Mutating an antibody Fv against a bacterial DUF3791 domain-containing protein

The starting design was an antibody Fv set against a mostly helical patch of a bacterial DUF3791 domain-containing protein. All structures and binding effects here were computed, and none were measured.

Target sequence: MTNEMKFFLFLIERYAAAKDRLTGDVLREWDERGVTQRIFNNYETYHQERLENAFEDIDSLLTTGRHAW

Starting design: VH: QVQLVQSGAEVKKPGASVKVSCKASGFTITDYSMHWVRQAPGQRLEWMGWIDVRYGFAIYDAKFQGRVTITRDTSASTAYMELSSLRSEDTAVYYCARGQWSDPDSEVWGQGTLVTVSS VL: DIVMTQSPDSLAVSLGERATINCKSSQSLLNSNYGKNMLAWYQQKPGQPPKLLIYWASTRASGVPDRFSGSGSGTDFTLTISSLQAEDVAVYYCKQNYDGYTFGGGTKVEIK

The two are predicted to dock like this:
Amino acid sequence: MTNEMKFFLFLIERYAAAKDRLTGDVLREWDERGVTQRIFNNYETYHQERLENAFEDIDSLLTTGRHAW
Amino acid sequence: QVQLVQSGAEVKKPGASVKVSCKASGFTITDYSMHWVRQAPGQRLEWMGWIDVRYGFAIYDAKFQGRVTITRDTSASTAYMELSSLRSEDTAVYYCARGQWSDPDSEVWGQGTLVTVSS
Amino acid sequence: DIVMTQSPDSLAVSLGERATINCKSSQSLLNSNYGKNMLAWYQQKPGQPPKLLIYWASTRASGVPDRFSGSGSGTDFTLTISSLQAEDVAVYYCKQNYDGYTFGGGTKVEIK
């Protein structure tokens, strides 16, 4: 498993936990909103930040279509 | 005052392991990532890996995958790097560094730990 | 794997003269999310950890004298010391932090 995939699984699980949601429900929402690949491809940025900063950016993508930062 | 203080110099034989500690003071360690970087005599700096201190998730450079383990103890405000199956080429100064990609100016380095591997 | 190539390996410059160090990456370091080049410059003196001079290719770190400047974009980057001082004798490294860290080979700067 690549570092990108390891990090993505870590990211979605921590994001789901922070939102009090099941990871499968989060993934379904990200797929429905068309952001899953964008989040995955943002590995270079997200893996070097506090995870909470990545959460903020994901929330921005979901609500506005734009990065928070 | 923000600082990272590393454990003292070590002398090891080939085949042994070493575990270097990196104690944080003046900041909340779980708000940052911690990087480990080494420098062999006369050589360039070499990144070994990184840990998300809050969650304990670590990523390692391919060169060190399988020999390096980066961990932390949040109650002790300390990060650790363990390198196993040591050989003479592992003789280097080992550094920890606090980093935050979105605020690079907040970067802080430990003082370094010399690890000497000799028979 | 991102390869960082620094030139020259060593440089002798008279006091008060300009020193120029080049760094080239094997791929673009521009992060499109941030609009920043993920390239930093460090100064290292014997027995000390590296000291951050420049980040995001051209942003000077706090407390770094304004004679240090960085430029470049994408794959080609330059550190310039506009008027070399005695205390600037050190080894200088570029570093990418686009994916992990990769340091250049270093440039030793000496007084001519």
């Amino acid at each position: 498993m690549t570092n990108e995939m390891k990090f993505f699984l870590f990211l979605i699980e921590r994001y789901a936990a922070a939102k009090d949601r099941l990871t499968g429900d989060v993934l379904r929402e990200w797929d429905e909103r068309g952001v899953t690949q964008r989040i995955f491809n943002n590995y270079e940025t997200y893996h070097q930040e506090r995870l909470e900063n990545a959460f903020e950016d994901i929330d921005s993508l979901l609500t506005t279509g734009r990065h928070a930062w | 005052q923000v600082q990272l203080v590393q454990s003292g110099a070590e002398v090891k034989k080939p085949g042994a392991s070493v575990k270097v500690s990196c104690k944080a003071s003046g900041f909340t360690i779980t708000d940052y990532s911690m990087h480990w970087v080494r420098q062999a005599p006369g050589q360039r700096l070499e990144w070994m890996g990184w840990i998300d201190v809050r969650y304990g998730f670590a990523i390692y450079d391919a060169k060190f995958q399988g020999r390096v383990t980066i961990t932390r103890d949040t109650s002790a405000s300390t990060a650790y790097m363990e390198l196993s199956s040591l050989r003479s080429e592992d003789t280097a100064v080992y550094y920890c560094a606090r980093g935050q990609w979105s605020d690079p100016d907040s970067e802080v380095w430990g003082q370094g730990t010399l690890v000497t591997v000799s028979s | 794997d991102i390869v960082m190539t620094q030139s020259p390996d060593s440089l002798a410059v008279s006091l008060g003269e300009r020193a120029t160090i080049n760094c080239k990456s094997s791929q673009s370091l521009l992060n499109s999310n941030y609009g920043k080049n993920m390239l930093a410059w460090y100064q290292q003196k014997p027995g000390q950890p590296p000291k951050l001079l420049i980040y995001w290719a051209s942003t000077r770190a706090s407390g770094v004298p304004d004679r240090f400047s960085g430029s470049g974009s994408g794959t080609d980057f330059t550190l310039t010391i506009s008027s070399l001082q005695a205390e600037d004798v050190a080894v200088y490294y570029c570093k990418q932090n686009y994916d992990g860290y990769t340091f250049g080979g270093g440039t030793k700067v000496e007084i001519k």

Numbering is sequential along each chain, with no antibody scheme. Binder residues are marked VH or VL, and unmarked residues belong to the target. CDR-H2 covered a hydrophobic patch of Phe7, Phe10 and Leu51. CDR-H3 and CDR-L3 met over the stretch from Glu44 to Glu49, while CDR-L1 reached His67 and Trp69. Each design was compared with the best so far, the baseline.

The first design put histidine in place of VH Ser33, in CDR-H1, where serine only grazed Gln48. With it, the target was predicted to be held more tightly, and it became the baseline. Histidine packed against Gln48 and hydrogen bonded to the Glu49 backbone, probably spanning a gap too wide for serine.

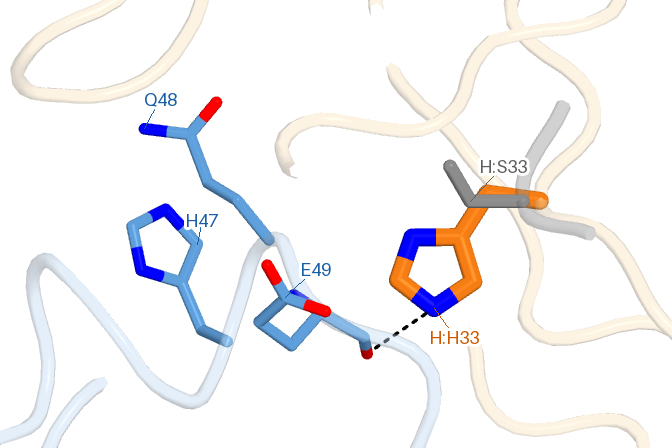
Histidine (orange) in place of VH Ser33 (gray), with target His47, Gln48 and Glu49 (blue). These views use one predicted model apiece and draw its polar contacts as dashes; the text goes by what most predictions agree on, which may be fewer bonds.

Next came arginine in place of VL Asp99, in CDR-L3, which had brushed Tyr43, His47 and Gln48. This variant was predicted to gain affinity and was kept. Arginine lay against Glu44. With Glu4 also nearby, a positive charge presumably suited this acidic corner better than a negative one.

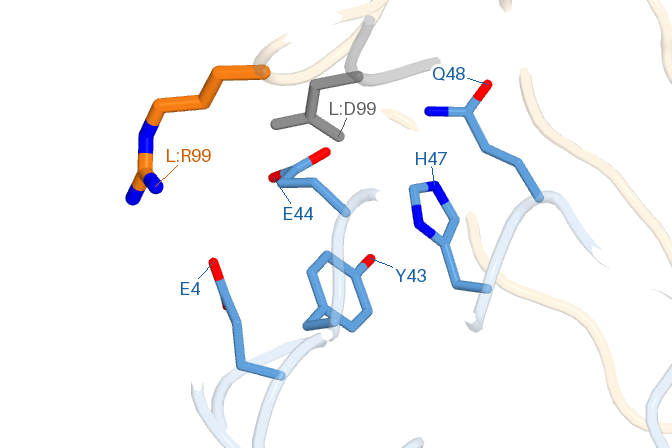
Arginine in place of VL Asp99, with target Glu4, Tyr43, Glu44, His47 and Gln48.

The third design combined lysine in place of VH Arg54, leucine in place of VL Tyr98 and aspartate in place of VL Gly100. The arginine had paired with Glu52 close to the like-charged Arg50, the tyrosine had skimmed Glu44, and the glycine backbone had hydrogen bonded to Glu44. With these included, the binder was expected to outbind the baseline, and all three stayed. Lysine retained the salt bridge, leucine packed against Glu44, and aspartate hydrogen bonded to Asn3 and Tyr43 and, through its backbone, to His47. Filling the space beside the glycine may have helped, though no mutation was isolated.

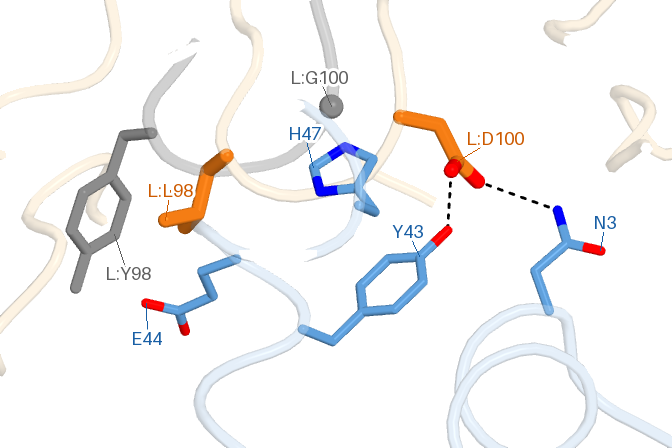
Aspartate in place of VL Gly100 and leucine in place of VL Tyr98, with target Asn3, Tyr43, Glu44 and His47.

The fourth had threonine in place of VH Asp52, leucine in place of VH Tyr55, glycine in place of VH Ser102 and aspartate in place of VL Ser32. VH Asp52 had rested on Phe10, and the tyrosine had covered Phe10, Arg14, Leu51 and Glu52, hydrogen bonding to the last. VH Ser102 had bonded to Glu49, while VL Ser32 had no lasting contact. The set made predicted binding far worse and was dropped. No reliable pose emerged, so lost side-chain bonds to Glu52 and Glu49 are only a possible cause.

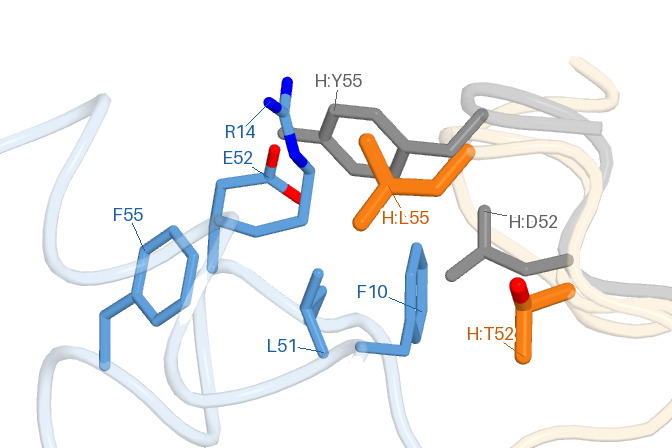
Leucine in place of VH Tyr55 and threonine in place of VH Asp52, overlaid on the earlier pose with target Phe10, Arg14, Leu51 and Glu52.

Then came glutamate in place of VH Gln100, leucine in place of VH Trp101 and serine in place of VL Arg99. The glutamine had hydrogen bonded to Glu49, the tryptophan had lain across Thr45, Gln48 and Trp69, and the arginine by now formed salt bridges with Glu4 and Glu44. These mutations were expected to weaken binding greatly and were discarded. Glutamate touched Arg50, leucine no longer reached Trp69, and serine offered just a hydrogen bond to Glu44. Removing a positive charge and adding a negative one probably sat badly with the target's glutamates.

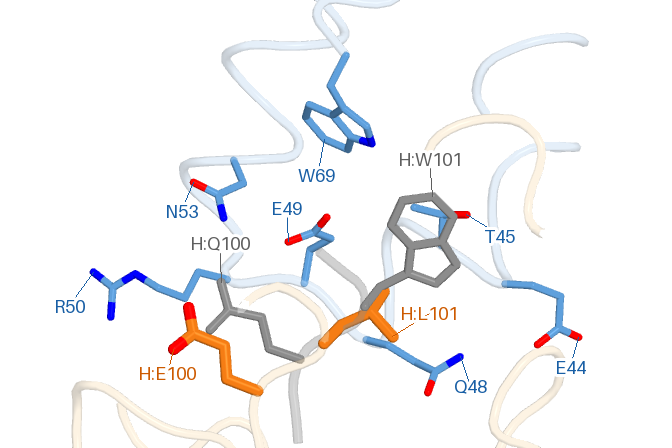
Leucine in place of VH Trp101 and glutamate in place of VH Gln100, with target Thr45, Gln48, Glu49, Arg50 and Trp69.

The sixth used isoleucine in place of VH Tyr55, aspartate in place of VL Asn31, phenylalanine in place of VL Met38 and threonine in place of VL Asn97. The tyrosine had its Phe10 to Glu52 contacts, the asparagines hydrogen bonded to Thr45 and Gln48 respectively, and the methionine grazed Gln48. The computed change was a large decrease in binding, so the baseline stood. Without a trustworthy pose the cause was unclear, although several hydrogen-bonding side chains had changed at once.

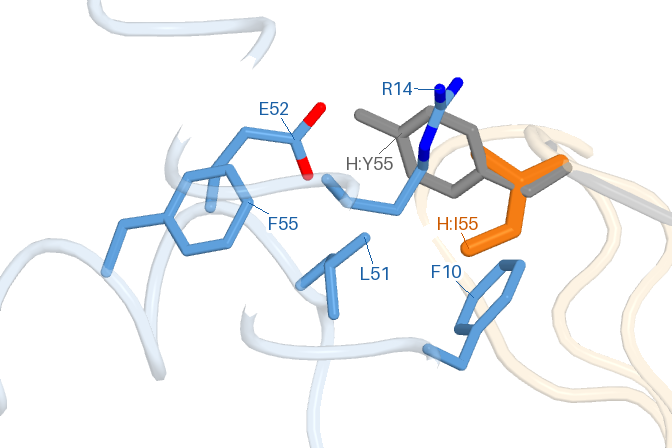
Isoleucine in place of VH Tyr55, with target Phe10, Arg14, Leu51 and Glu52.

The seventh tried only asparagine in place of VH Asp52, which leaned on Phe10. With it, the target was predicted to be held about equally tightly, and the baseline remained. Asparagine made just glancing contact with Phe10, and the charge here seemed to matter little.

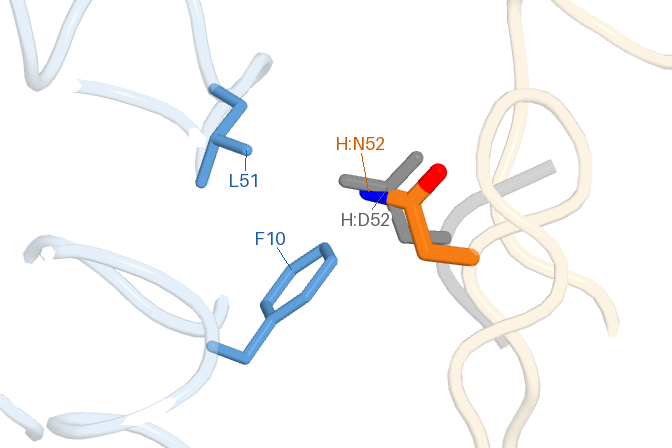
Asparagine in place of VH Asp52, with target Phe10 and Leu51.

The eighth put aspartate back in place of VL Arg99, the partner of Glu4 and Glu44. This variant was predicted to lose a great deal of affinity and was set aside. Aspartate formed neither salt bridge and only brushed Tyr43. As a lone mutation, it strongly supported a preference for positive charge here.

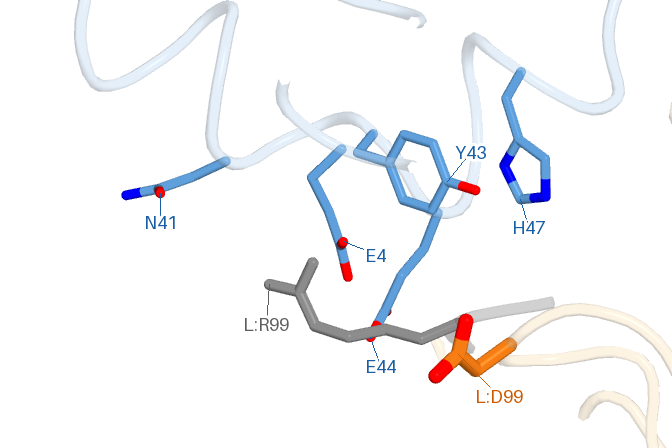
Aspartate in place of VL Arg99, with target Glu4, Tyr43, Glu44 and His47.

Next were tyrosine in place of VH Phe57, threonine in place of VH Ile59, threonine in place of VL Tyr34 and phenylalanine in place of VL Leu98. VH Phe57 had covered Lys6, Phe7 and Phe10, the isoleucine Asn3 and Lys6, and the leucine Glu44. VL Tyr34 had hydrogen bonded to Asn42, Asp57 and His67 and packed against Thr45, His67 and Trp69. Carrying these, the binder was expected to fall far short of the baseline, and none were kept. Both VH positions lost Lys6, VL Phe98 made a backbone bond to Gln48, and VL Thr34 retained only Trp69. That shrunken CDR-L1 footprint was a plausible contributor.

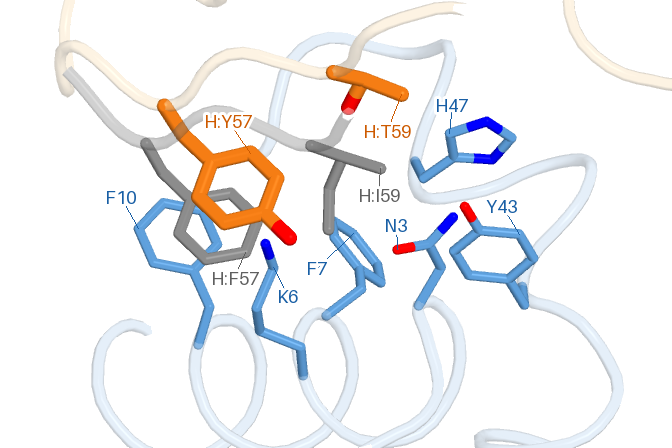
Tyrosine in place of VH Phe57 and threonine in place of VH Ile59, with target Asn3, Lys6, Phe7, Phe10 and His47.

The tenth had methionine in place of VH Tyr55, glutamate in place of VH Gly99, phenylalanine in place of VH Ser102 and valine in place of VL Tyr34. The tyrosines had the broad contacts described above, the glycine skimmed Gln48, and the serine bonded to Glu49. Together they made modelled binding much poorer and were rejected. Methionine kept Phe10 and Leu51 but lost Arg14 and Glu52, while the other three hardly met the target. Trading polar contacts for greasy side chains probably contributed.

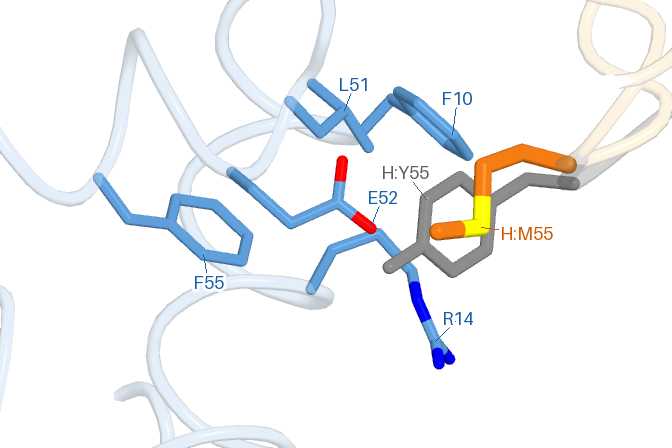
Methionine in place of VH Tyr55, with target Phe10, Arg14, Leu51 and Glu52.

The eleventh combined asparagine in place of VH Asp52, phenylalanine in place of VH Gly99, isoleucine in place of VH Trp101 and leucine in place of VL Met38. The aspartate had touched Phe10, the glycine and methionine had grazed Gln48, and the tryptophan had covered Thr45, Gln48 and Trp69. The set was expected to improve binding and became the baseline. Isoleucine packed against Gln48 and Glu49, the others touched little or nothing, and VL Asn33 gained hydrogen bonds to Thr45 and Asp57. Since bonds to Glu49 were also lost, the contacts did not clearly explain the gain.

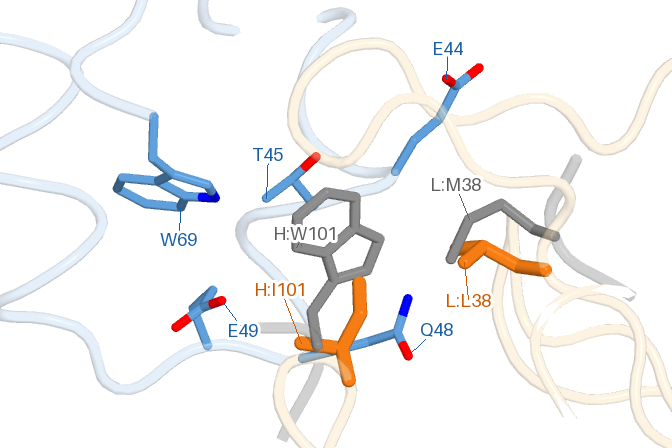
Isoleucine in place of VH Trp101 and leucine in place of VL Met38, with target Glu44, Thr45, Gln48, Glu49 and Trp69.

Then came glycine in place of VH Ser106, a CDR-H3 residue with no persistent target contact. The computed change in binding was essentially none, and serine stayed. Glycine also stood clear of the target, which likely explained the indifference.

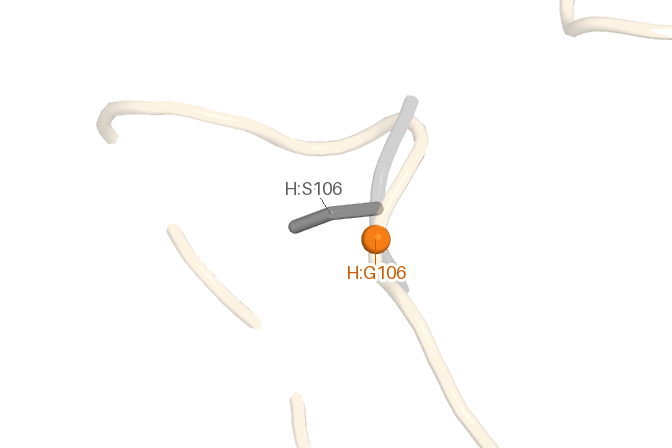
Glycine in place of VH Ser106, with no target residue close enough to draw.

The thirteenth returned serine in place of VH His33, which packed against Gln48 and now hydrogen bonded to the His47 backbone. With serine, the target was predicted to be held more weakly, so histidine stayed. Serine made no stable contact, again suggesting that this position needed reach.

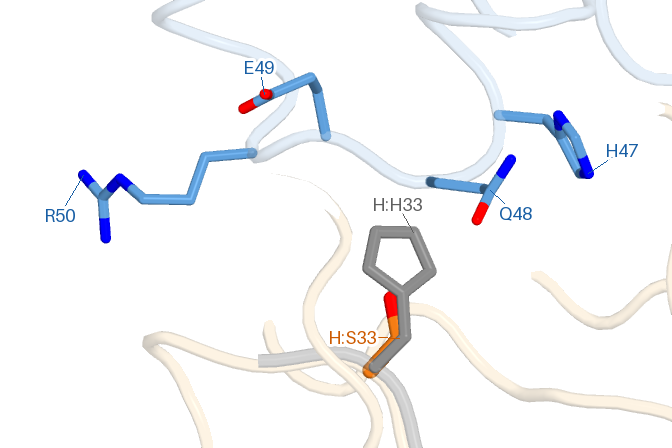
Serine in place of VH His33, with target His47, Gln48, Glu49 and Arg50.

The fourteenth had asparagine in place of VH His33, tryptophan in place of VL Asn33 and asparagine in place of VL Leu98. The histidine had engaged His47 and Gln48, the leucine had packed against Glu44, and VL Asn33 had hydrogen bonded to Asn42, Thr45, Asp57 and His67. This variant was predicted to lose much affinity and was dropped. Tryptophan packed widely, from Thr45 to Trp69, but made none of those bonds. VH Asn33 kept the His47 bond without the Gln48 packing, and VL Asn98 hardly reached Glu44. Any of these losses could have mattered.

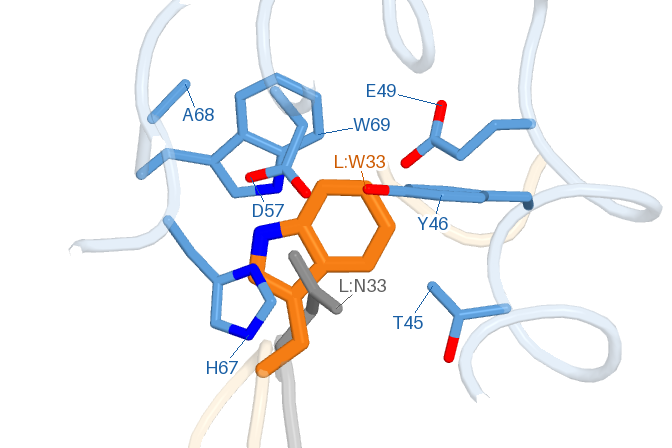
Tryptophan in place of VL Asn33, with target Thr45, Tyr46, Asp57, His67 and Trp69.

Next came glutamate in place of VH Tyr55, arginine in place of VH Ser102 and tryptophan in place of VL Asp100. The tyrosine had covered Phe10, Arg14 and Leu51 and bonded to Glu52, the serine now only grazed Glu49, and the aspartate had bonded to Asn3, Tyr43 and His47. With these, the binder was expected to outperform the baseline, and all were adopted. Glutamate retained Phe10 and Leu51 and formed a salt bridge with Arg14, while arginine paired with Glu49. Tryptophan packed among Asn3, Phe7, Tyr43 and His47 and hydrogen bonded to Glu4. Matched charges and a better-filled aromatic patch probably shared the credit.

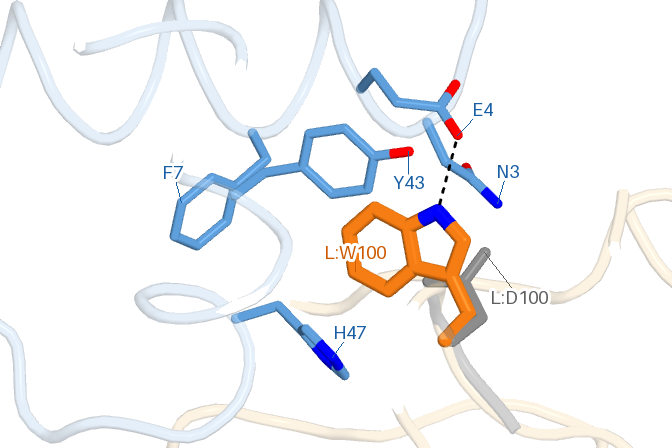
Tryptophan in place of VL Asp100, with target Asn3, Glu4, Phe7, Tyr43 and His47.

The sixteenth used phenylalanine in place of VH Asp31, serine in place of VH Phe57 and lysine in place of VH Arg102. The aspartate and arginine had paired with Arg50 and Glu49 respectively, and VH Phe57 had covered Phe7 and Phe10. The set made predicted binding far weaker and was discarded. No dependable pose was found, but removing both a salt bridge and aromatic packing was a plausible cause.

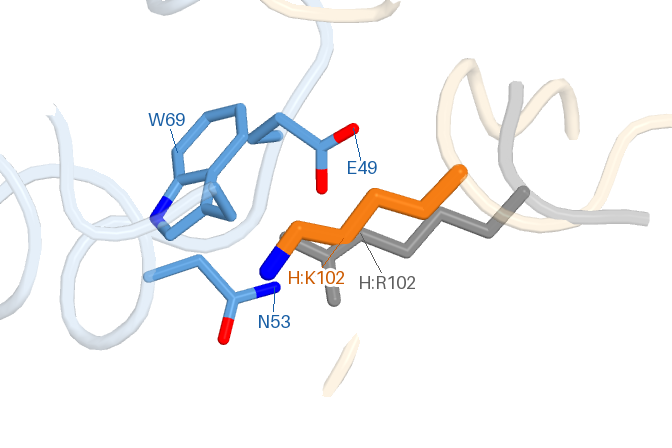
Lysine in place of VH Arg102, with target Glu49, Asn53 and Trp69.

The seventeenth put tyrosine in place of VH His33, which was bonded to the His47 backbone. It was expected to leave binding about as it was, and histidine remained. Tyrosine packed against Gln48 and Glu49 and bonded to the Glu49 backbone, so either polar ring seemed to serve.

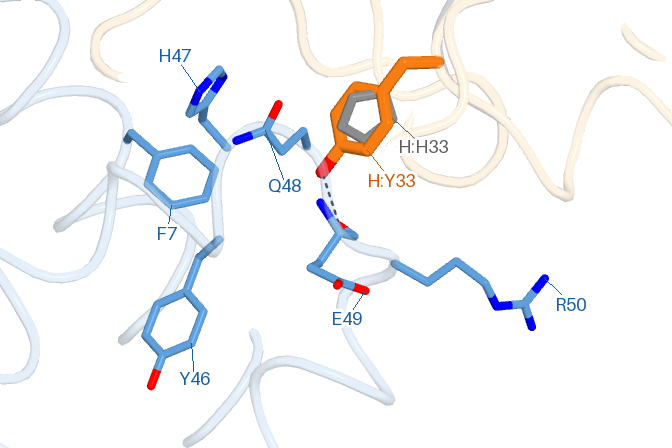
Tyrosine in place of VH His33, with target His47, Gln48, Glu49 and Arg50.

The best design overall was the fifteenth, predicted to bind far better than the start, with a confidently modelled interface. It carried VH His33, Asn52, Lys54, Glu55, Phe99, Ile101 and Arg102, plus VL Leu38, Leu98, Arg99 and Trp100.

Final design: VH: QVQLVQSGAEVKKPGASVKVSCKASGFTITDYHMHWVRQAPGQRLEWMGWINVKEGFAIYDAKFQGRVTITRDTSASTAYMELSSLRSEDTAVYYCARFQIRDPDSEVWGQGTLVTVSS VL: DIVMTQSPDSLAVSLGERATINCKSSQSLLNSNYGKNLLAWYQQKPGQPPKLLIYWASTRASGVPDRFSGSGSGTDFTLTISSLQAEDVAVYYCKQNLRWYTFGGGTKVEIK

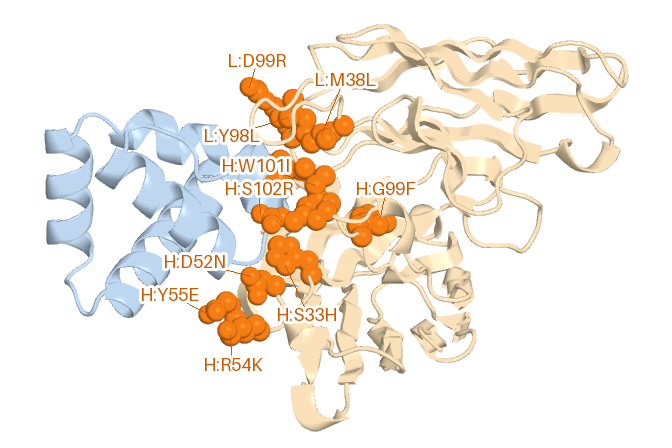
The final complex, with the target pale blue, the binder pale orange and the side chains changed from the start as orange spheres.

The predictions most clearly favored a positive charge at VL 99, facing Glu44, and a polar ring at VH 33, reaching the backbone around Gln48. With less direct evidence, they favored acids at VH 31 and 55 against Arg50 and Arg14, and bases at VH 54 and 102 against Glu52 and Glu49. They also favored aromatic cover of Phe7, Phe10, Tyr43 and His47 from VH Trp50, VH Phe57 and VL Trp100, along with the hydrogen bonding of VL Asn31, Asn33, Tyr34 and Asn97.

The clearest things to avoid were aspartate at VL 99 and serine at VH 33. Purely hydrophobic side chains at VH 55 and small ones at VL 34 appeared only in designs with much poorer predicted binding, though always alongside other mutations.